User: The target is an RraA family protein, possibly just one domain of it: MRSLDAASINDALRKRGSVDESIKPIKQGDFVCGPAFTAKCCPGDMLTALKALDDISEGEVLVIDGGGITKFSLFGDLMAMQAKLKKVAGVVVDGAIRDVKSIRGEGLPVFCRGIVTKAGTATRLGEINVPIVCGGIIVNPETG

The starting minibinder is: QPKPKFSLEMFDSFLFFYDEMMEQVEEAEEDGEMSPEDIKELKKILRRWFKRYVEAFEKELKK

A model of the two together, with the target as the first chain:
Amino acid sequence: MRSLDAASINDALRKRGSVDESIKPIKQGDFVCGPAFTAKCCPGDMLTALKALDDISEGEVLVIDGGGITKFSLFGDLMAMQAKLKKVAGVVVDGAIRDVKSIRGEGLPVFCRGIVTKAGTATRLGEINVPIVCGGIIVNPETG
Amino acid sequence: QPKPKFSLEMFDSFLFFYDEMMEQVEEAEEDGEMSPEDIKELKKILRRWFKRYVEAFEKELKK
């Protein structure tokens, strides 16, 4: 089992044609690099992602473990605006997002497994800055 | 083409998002499915996001 930060996730995608080809950038050619700040969401719920984005620091990469569930979005344009205001380096979602056209216009590198308009709930807090699985690889938090 | 960082549409979108989240909190409270700690955390997050929007908007006006 491999342990990687966000920059390593980007390299793994390049080397293997994607360790998990279902996690793709929303804009061709986007690249993400920085210390990982992780969010392990409860199924279909984005409260953990909201908290992680609120706690994350400039230059870090938000990595959201949505368990690969694509029936509900865990990230959208308002979260992307917050990420941009906080100068987050990029966002990786093992799950679905919405508002892709708006997010592309903001210039934030975002990777996701799927796109769906129905938002998840925001009522159950999981864990932040714990080891997670994203795209079939372990991502360890590097914030200290 | 770069989008304006702050617009009335984005501010209105945040208020709508806030209302949606608070509606979910009210439903979860009634059903007993959201802990007081999680409610408190969500409210803190939303207040900080609102403040961040206001501060960024004020900085943009000063340019």

Expert: All structures and binding effects discussed here are computed predictions, not measurements.

User: Is tryptophan in place of the binder's Tyr53 an upgrade?

Expert: Yes, a predicted upgrade, and it becomes the baseline. On the binder's second helix, tyrosine packs only against the target's Met81. Tryptophan also reaches Leu78, Gln82 and Leu85 and hydrogen-bonds to Gln82. Its broader ring probably suits this largely nonpolar patch, outweighing the contacts lost at the binder's Gln24.

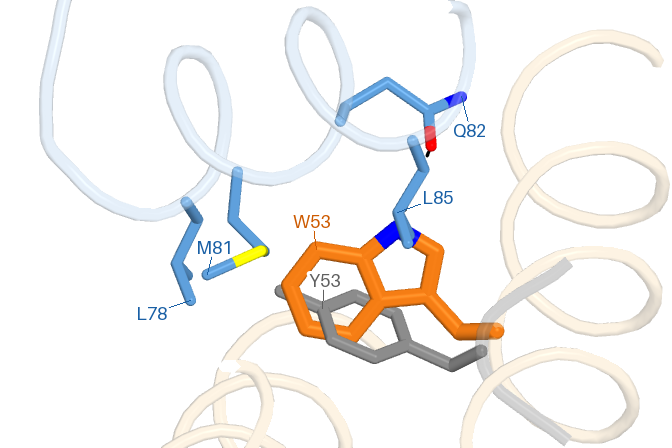
Tryptophan in place of Tyr53 beside Leu78, Met81, Gln82 and Leu85, with the old side chain gray, the new one orange and target residues blue. The close-ups each come from a single predicted structure, whose polar contacts are dashed; some don't hold up in repeat predictions, and the text doesn't count them.

User: Methionine in place of Phe6 and alanine in place of Ser13: keep or toss?

Expert: Keep both; predicted binding improves. In the opening loop, Phe6 rests on the target's Met81 and Leu85, which methionine only grazes. Position 13 skims the target's Leu78 either way, while the binder's Pro4 gains the target's Lys84. Alanine may steady the first helix, but neither substitution can be credited separately.

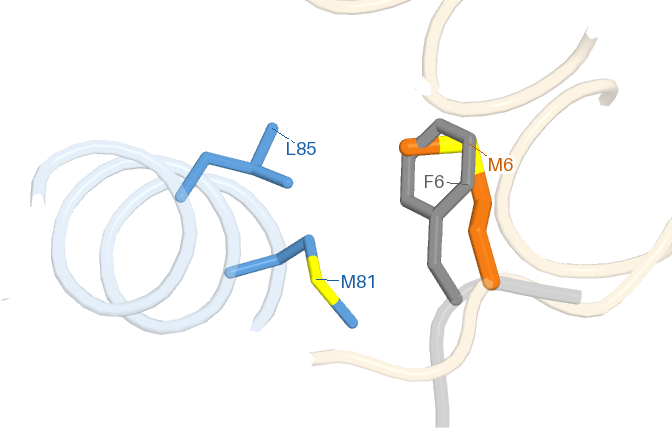
Methionine in place of Phe6, near the target's Met81 and Leu85.

User: Does a variant with glutamate in place of Met6, threonine of Arg48, asparagine of Arg52 and isoleucine of Ala56 lose affinity?

Expert: No, predicted affinity is about preserved, and the baseline stays. The pose shifts, Glu6 makes no lasting contact, and Thr48 gives up the salt bridge to the target's Asp54. Asn52 now packs against Asp54, and Ile56 covers the target's Lys86 as well as Leu85, so gains may offset losses.

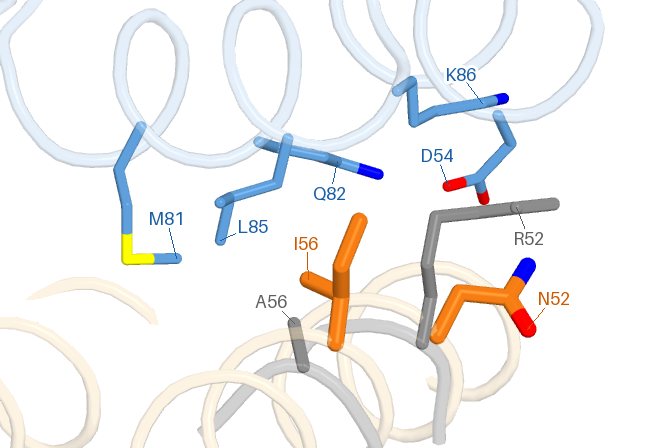
Asparagine in place of Arg52 and isoleucine in place of Ala56 near the target's Asp54, Gln82, Leu85 and Lys86, with the old binder laid onto the new pose.

User: Is complex formation favoured or disfavoured by valine in place of Pro4 and phenylalanine in place of Trp49?

Expert: Disfavoured, the predictions say. Valine loses proline's contacts with the target's Met81 and Lys84. The smaller ring at 49 keeps the target's Leu53, Asp54 and Gln82 but not Leu50 or Met79. The binder's Asp38 also loses its hydrogen bond to the target's Leu125 backbone. The blame cannot be divided.

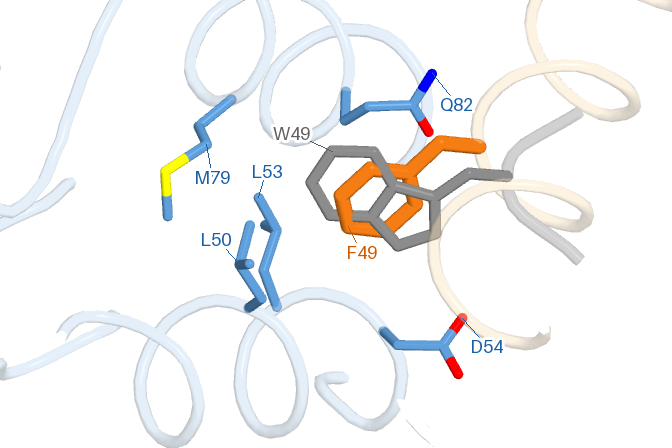
Phenylalanine in place of Trp49, among the target's Leu50, Leu53, Asp54, Met79 and Gln82.

User: Do arginine in place of Lys5, tyrosine of Phe17, threonine of Ile45 and tyrosine of Trp53 help or hurt?

Expert: They hurt badly in the prediction, which finds no reliable binding arrangement. In the baseline, Phe17 lies against the target's Leu78, and Ile45 against Leu50, Lys51 and Asp54. Adding hydroxyl groups at both while undoing the helpful tryptophan plausibly weakens the nonpolar core.

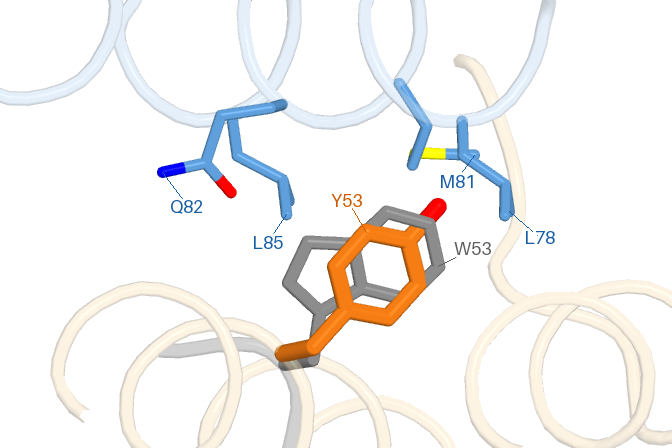
Tyrosine in place of Trp53, with the target's Leu78, Met81, Gln82 and Leu85.

User: Are valine in place of Pro4, tryptophan of Phe17, phenylalanine of Asp38 and lysine of Arg48 an upgrade?

Expert: No, a large predicted downgrade. Positions 4, 17 and 48 keep their partners, but phenylalanine cannot make Asp38's hydrogen bond to the target's Leu125 backbone. The binder's Ile45 also loses the target's Leu50 and Asp54. The missing bond is a suspect, though not isolated.

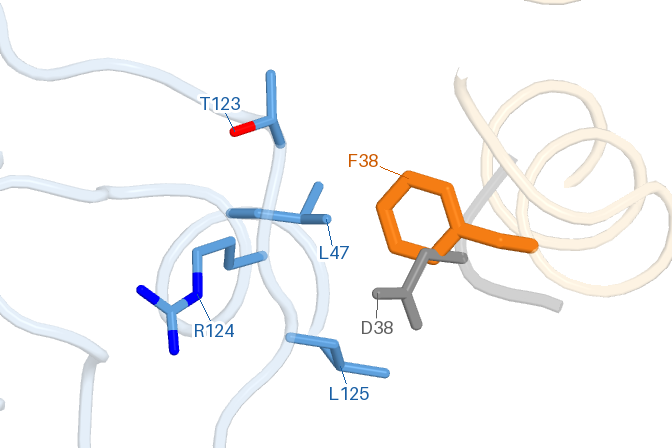
Phenylalanine in place of Asp38, beside the target's Leu47, Thr123, Arg124 and Leu125.

User: Aspartate in place of Arg52: keep or toss?

Expert: Either; predicted binding is essentially unaffected, so Arg52 stays. Arginine packs against the target's Leu85 and Lys86, but puts its positive charge near that lysine's. Aspartate removes the repulsion and hydrogen-bonds to the target's Gln82, yet forfeits the packing, apparently an even trade.

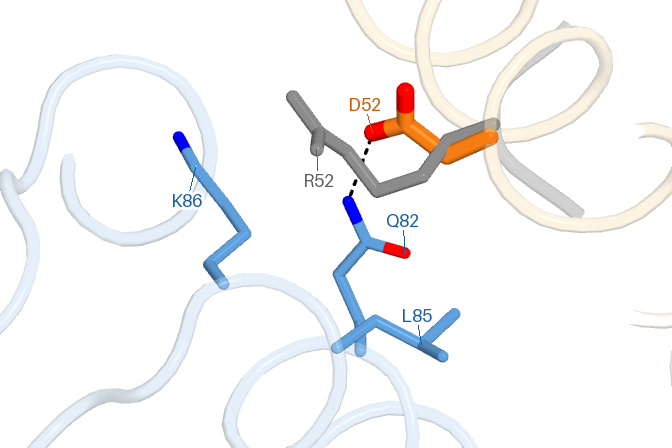
Aspartate in place of Arg52, near the target's Gln82, Leu85 and Lys86.

User: Does the variant with valine in place of Met21 lose affinity?

Expert: Yes, much predicted affinity is lost. Met21, on the first helix, only brushes the target's Leu50 and Ala122, and valine makes no lasting contact. That hardly explains so large a drop; perhaps the short, branched valine supports the helix less well.

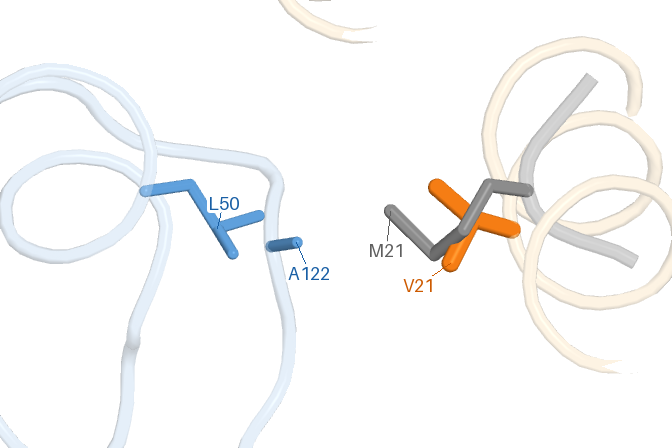
Valine in place of Met21, with the target's Leu50 and Ala122.

User: Is complex formation favoured by glutamate in place of Gln1, phenylalanine of Pro4, alanine of Met34 and methionine of Leu42?

Expert: It is strongly disfavoured in the model. Position 1 stays clear of the target, and Phe4 keeps the target's Met81 but loses Lys84. Between the helices, Ala34 no longer reaches the target's Thr123, although Met42 now does. The binder's Asp38 loses its hydrogen bond again, suggesting that this end sits less well.

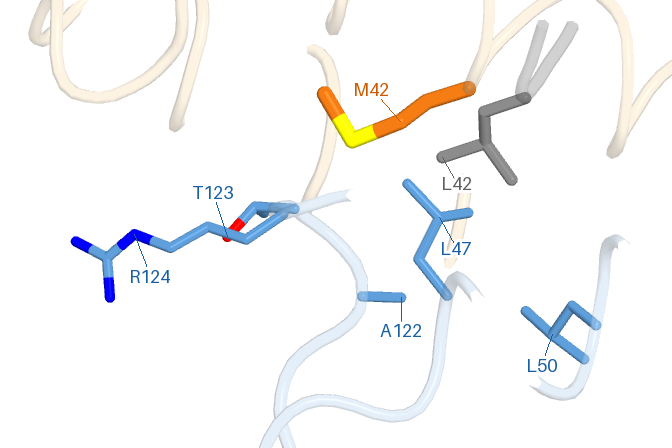
Methionine in place of Leu42, near the target's Leu47, Leu50, Ala122, Thr123 and Arg124.

User: Do glutamate in place of Asp19, leucine of Met34, glutamate of Lys59 and glutamine of Lys63 help or hurt?

Expert: They are predicted to hurt. Only position 34 touches the target, where leucine adds Leu47 and Leu125 to methionine's contact with Thr123. Yet the binder's Asp38 loses its hydrogen bond and Ile45 loses the target's Leu50. Leucine may crowd this corner, though the charge changes could also matter.

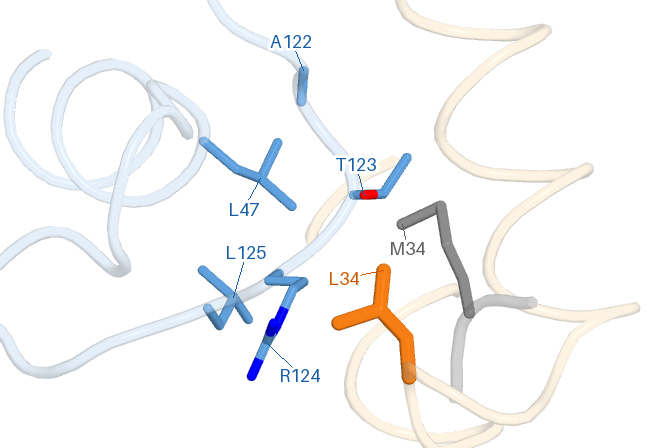
Leucine in place of Met34, beside the target's Leu47 and Ala122 to Leu125.

User: Is glutamine in place of Met10 an upgrade?

Expert: No, a predicted downgrade. Met10, on the first helix, lightly touches the target's Asp77, Leu78, Met81, Ser102 and Glu106. Glutamine gains a hydrogen bond to Glu106, but that probably does not repay putting a polar amide beside Leu78 and Met81.

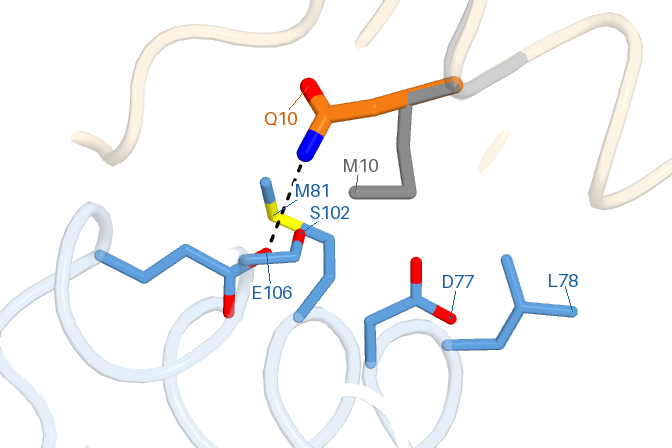
Glutamine in place of Met10, among the target's Asp77, Leu78, Met81, Ser102 and Glu106.

User: Isoleucine in place of Gln1, tryptophan of Phe14, glycine of Asp38 and lysine of Arg52: keep or toss?

Expert: Toss; predicted binding worsens sharply. Ile1 and Trp14 find no lasting partner, and Lys52 leaves the target's Leu85 and Lys86. Glycine drops Asp38's packing and hydrogen bond at the target's Leu125 and may loosen the second helix, though its share of the loss is unknown.

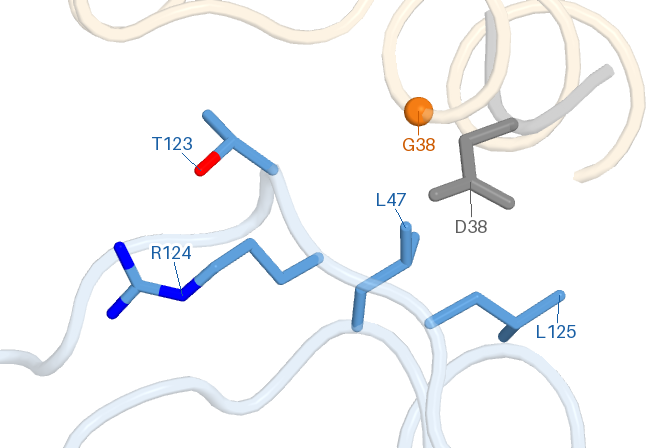
Glycine in place of Asp38, near the target's Leu47, Thr123, Arg124 and Leu125.

User: Does a variant with asparagine in place of Lys5, glutamine of Glu41, arginine of Trp49 and alanine of Arg52 lose affinity?

Expert: Yes, predicted affinity falls steeply, and no convincing pose emerges. Glutamine cannot keep Glu41's salt bridge to the target's Lys51, and alanine removes most of Arg52's side chain. Arginine at 49 seems the likeliest cause, since it puts a charge where a ring meets the target's Leu50, Leu53 and Met79.

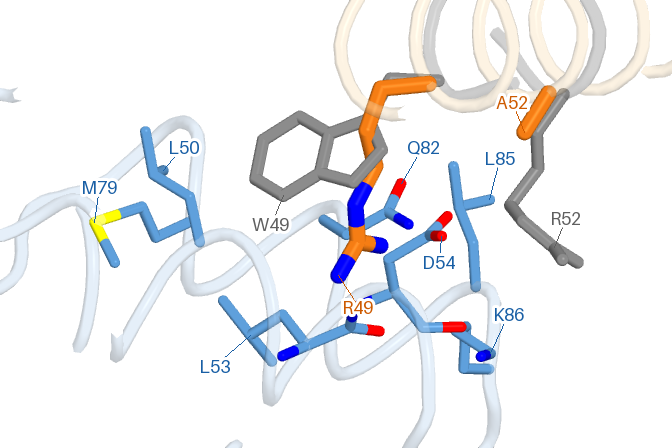
Arginine in place of Trp49 and alanine in place of Arg52, laid onto the earlier pose near the target's Leu50, Leu53, Asp54, Met79, Gln82, Leu85 and Lys86.

User: Is complex formation favoured by glutamate in place of Lys3, valine of Glu41, phenylalanine of Trp49 and aspartate of Arg52?

Expert: Favoured, by prediction, and all four enter the baseline. Position 3 stays off the target. Val41 trades the salt bridge with the target's Lys51 for nonpolar packing on Leu125. Phe49 retains the target's Leu53, Asp54 and Gln82, and Asp52 hydrogen-bonds to Gln82. Asp52 was neutral alone and Phe49 appeared in a weaker variant, so Val41 or the combination may be responsible.

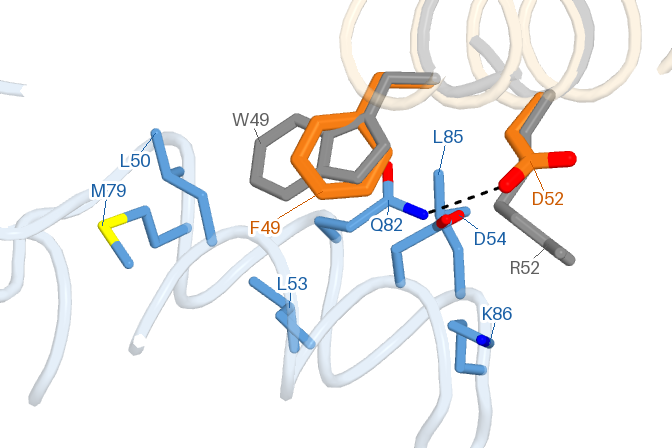
Phenylalanine in place of Trp49 and aspartate in place of Arg52, near the target's Leu50, Leu53, Asp54, Met79, Gln82, Leu85 and Lys86.

User: Do valine in place of Pro4 and leucine in place of Met34 help or hurt?

Expert: They hurt greatly in the prediction. Valine gains the target's Met81 and Lys84, which proline no longer holds, and leucine adds Leu47 to Thr123. But the binder's Asp38 loses both its Leu47 packing and its hydrogen bond, and Val41 loses the target's Leu125, which apparently matters more.

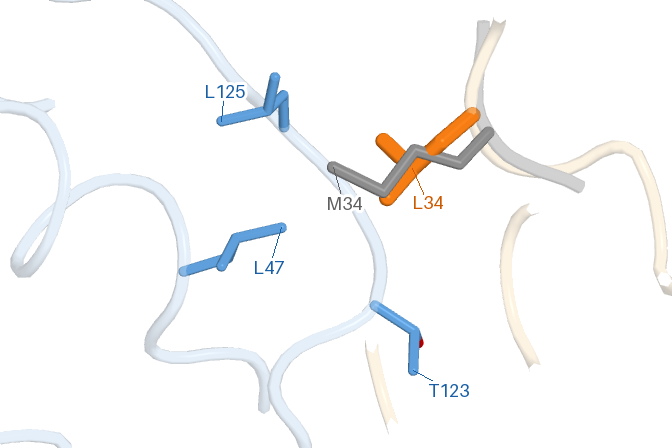
Leucine in place of Met34 near the target's Leu47, Thr123 and Leu125, with the old binder laid onto the new pose.

User: Is leucine in place of Met34 an upgrade by itself?

Expert: No, a large predicted downgrade. Leucine again reaches the target's Leu47, and the binder's Asp38 and Val41 lose the same contacts, despite gains along the first helix. This substitution alone is enough, perhaps because branched leucine displaces its neighbours where flexible methionine fits beside them.

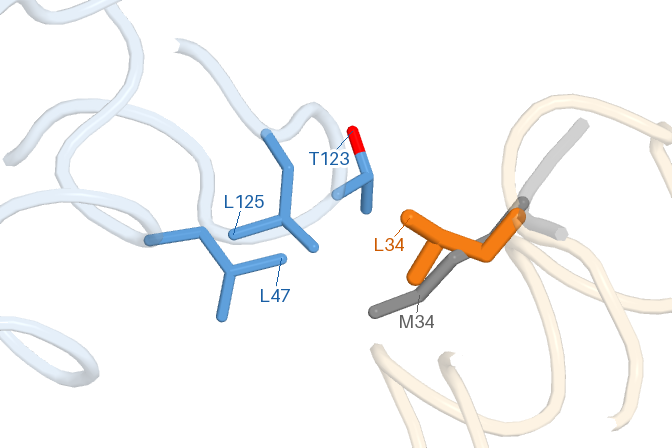
Leucine alone in place of Met34 beside the target's Leu47, Thr123 and Leu125, with the old binder laid onto the new pose.

User: Lysine in place of Glu30: keep or toss?

Expert: Either; modelled binding is about the same, and Glu30 stays. Neither side chain at this first-helix position engages the target, which probably explains why reversing the charge matters little.

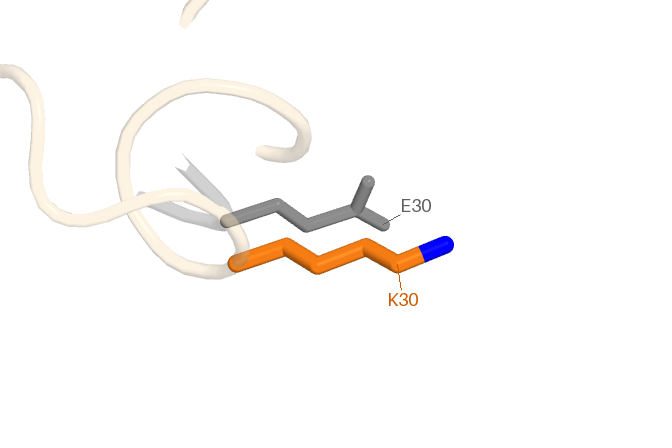
Lysine in place of Glu30, with no target residue close enough to draw.

User: Does the current baseline lose affinity with glutamine in place of Met10?

Expert: Yes, and this time the predicted loss is large. Met10 now packs against the target's Met81, whereas glutamine only skims Leu78, Met81 and Glu106. The binder's Asp38 and Val41 also lose their packing on the target's Leu125, suggesting that the disturbance spreads along the interface.

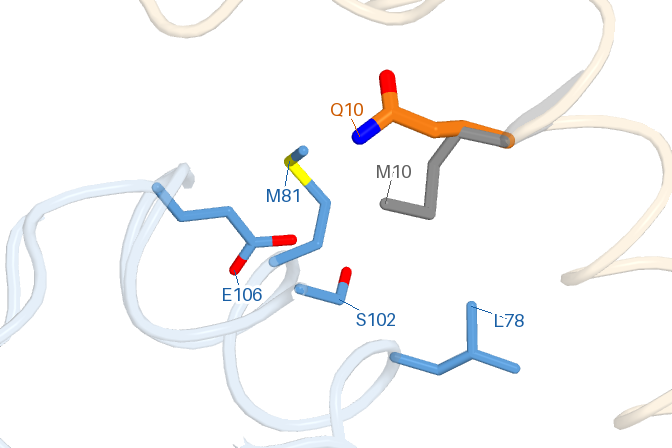
Glutamine in place of Met10, near the target's Leu78, Met81, Ser102 and Glu106.

User: Which design is best overall?

Expert: The baseline carrying Glu3, Met6, Ala13, Val41, Phe49, Asp52 and Trp53 is predicted to bind far better than the start, with a confidently modelled interface: QPEPKMSLEMFDAFLFFYDEMMEQVEEAEEDGEMSPEDIKVLKKILRRFFKDWVEAFEKELKK

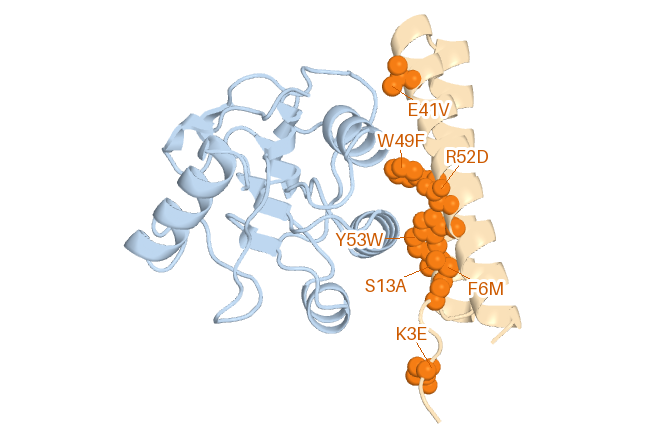
The final complex, with the target pale blue, the binder pale orange and side chains that differ from the start as orange spheres.

User: What does this target want from a binder?

Expert: The predictions favour nonpolar cover for the target's Leu78, Met81 and Leu85. The binder's Trp53 spans all three and hydrogen-bonds to the target's Gln82, supported by Met6, Met10, Phe17 and Ala56. In the middle, they favour the binder's Ile45 and an aromatic ring at 49 against the target's Leu50 to Asp54 stretch. The binder's Arg48 pairs with Asp54, though it appears replaceable, and position 52 tolerates either charge.

Around the target's Leu47, Thr123 and Leu125, they favour methionine at binder position 34, nonpolar Val41 and Leu42, and Asp38 hydrogen-bonding to the Leu125 backbone.

The clearest things to avoid are glutamine at binder position 10, valine at 21 and leucine at 34, each predicted to weaken binding alone. Combined substitutions also warn against replacing Asp38 or putting a charge at 49, and against gaining new contacts at the expense of the hold on the target's Leu125.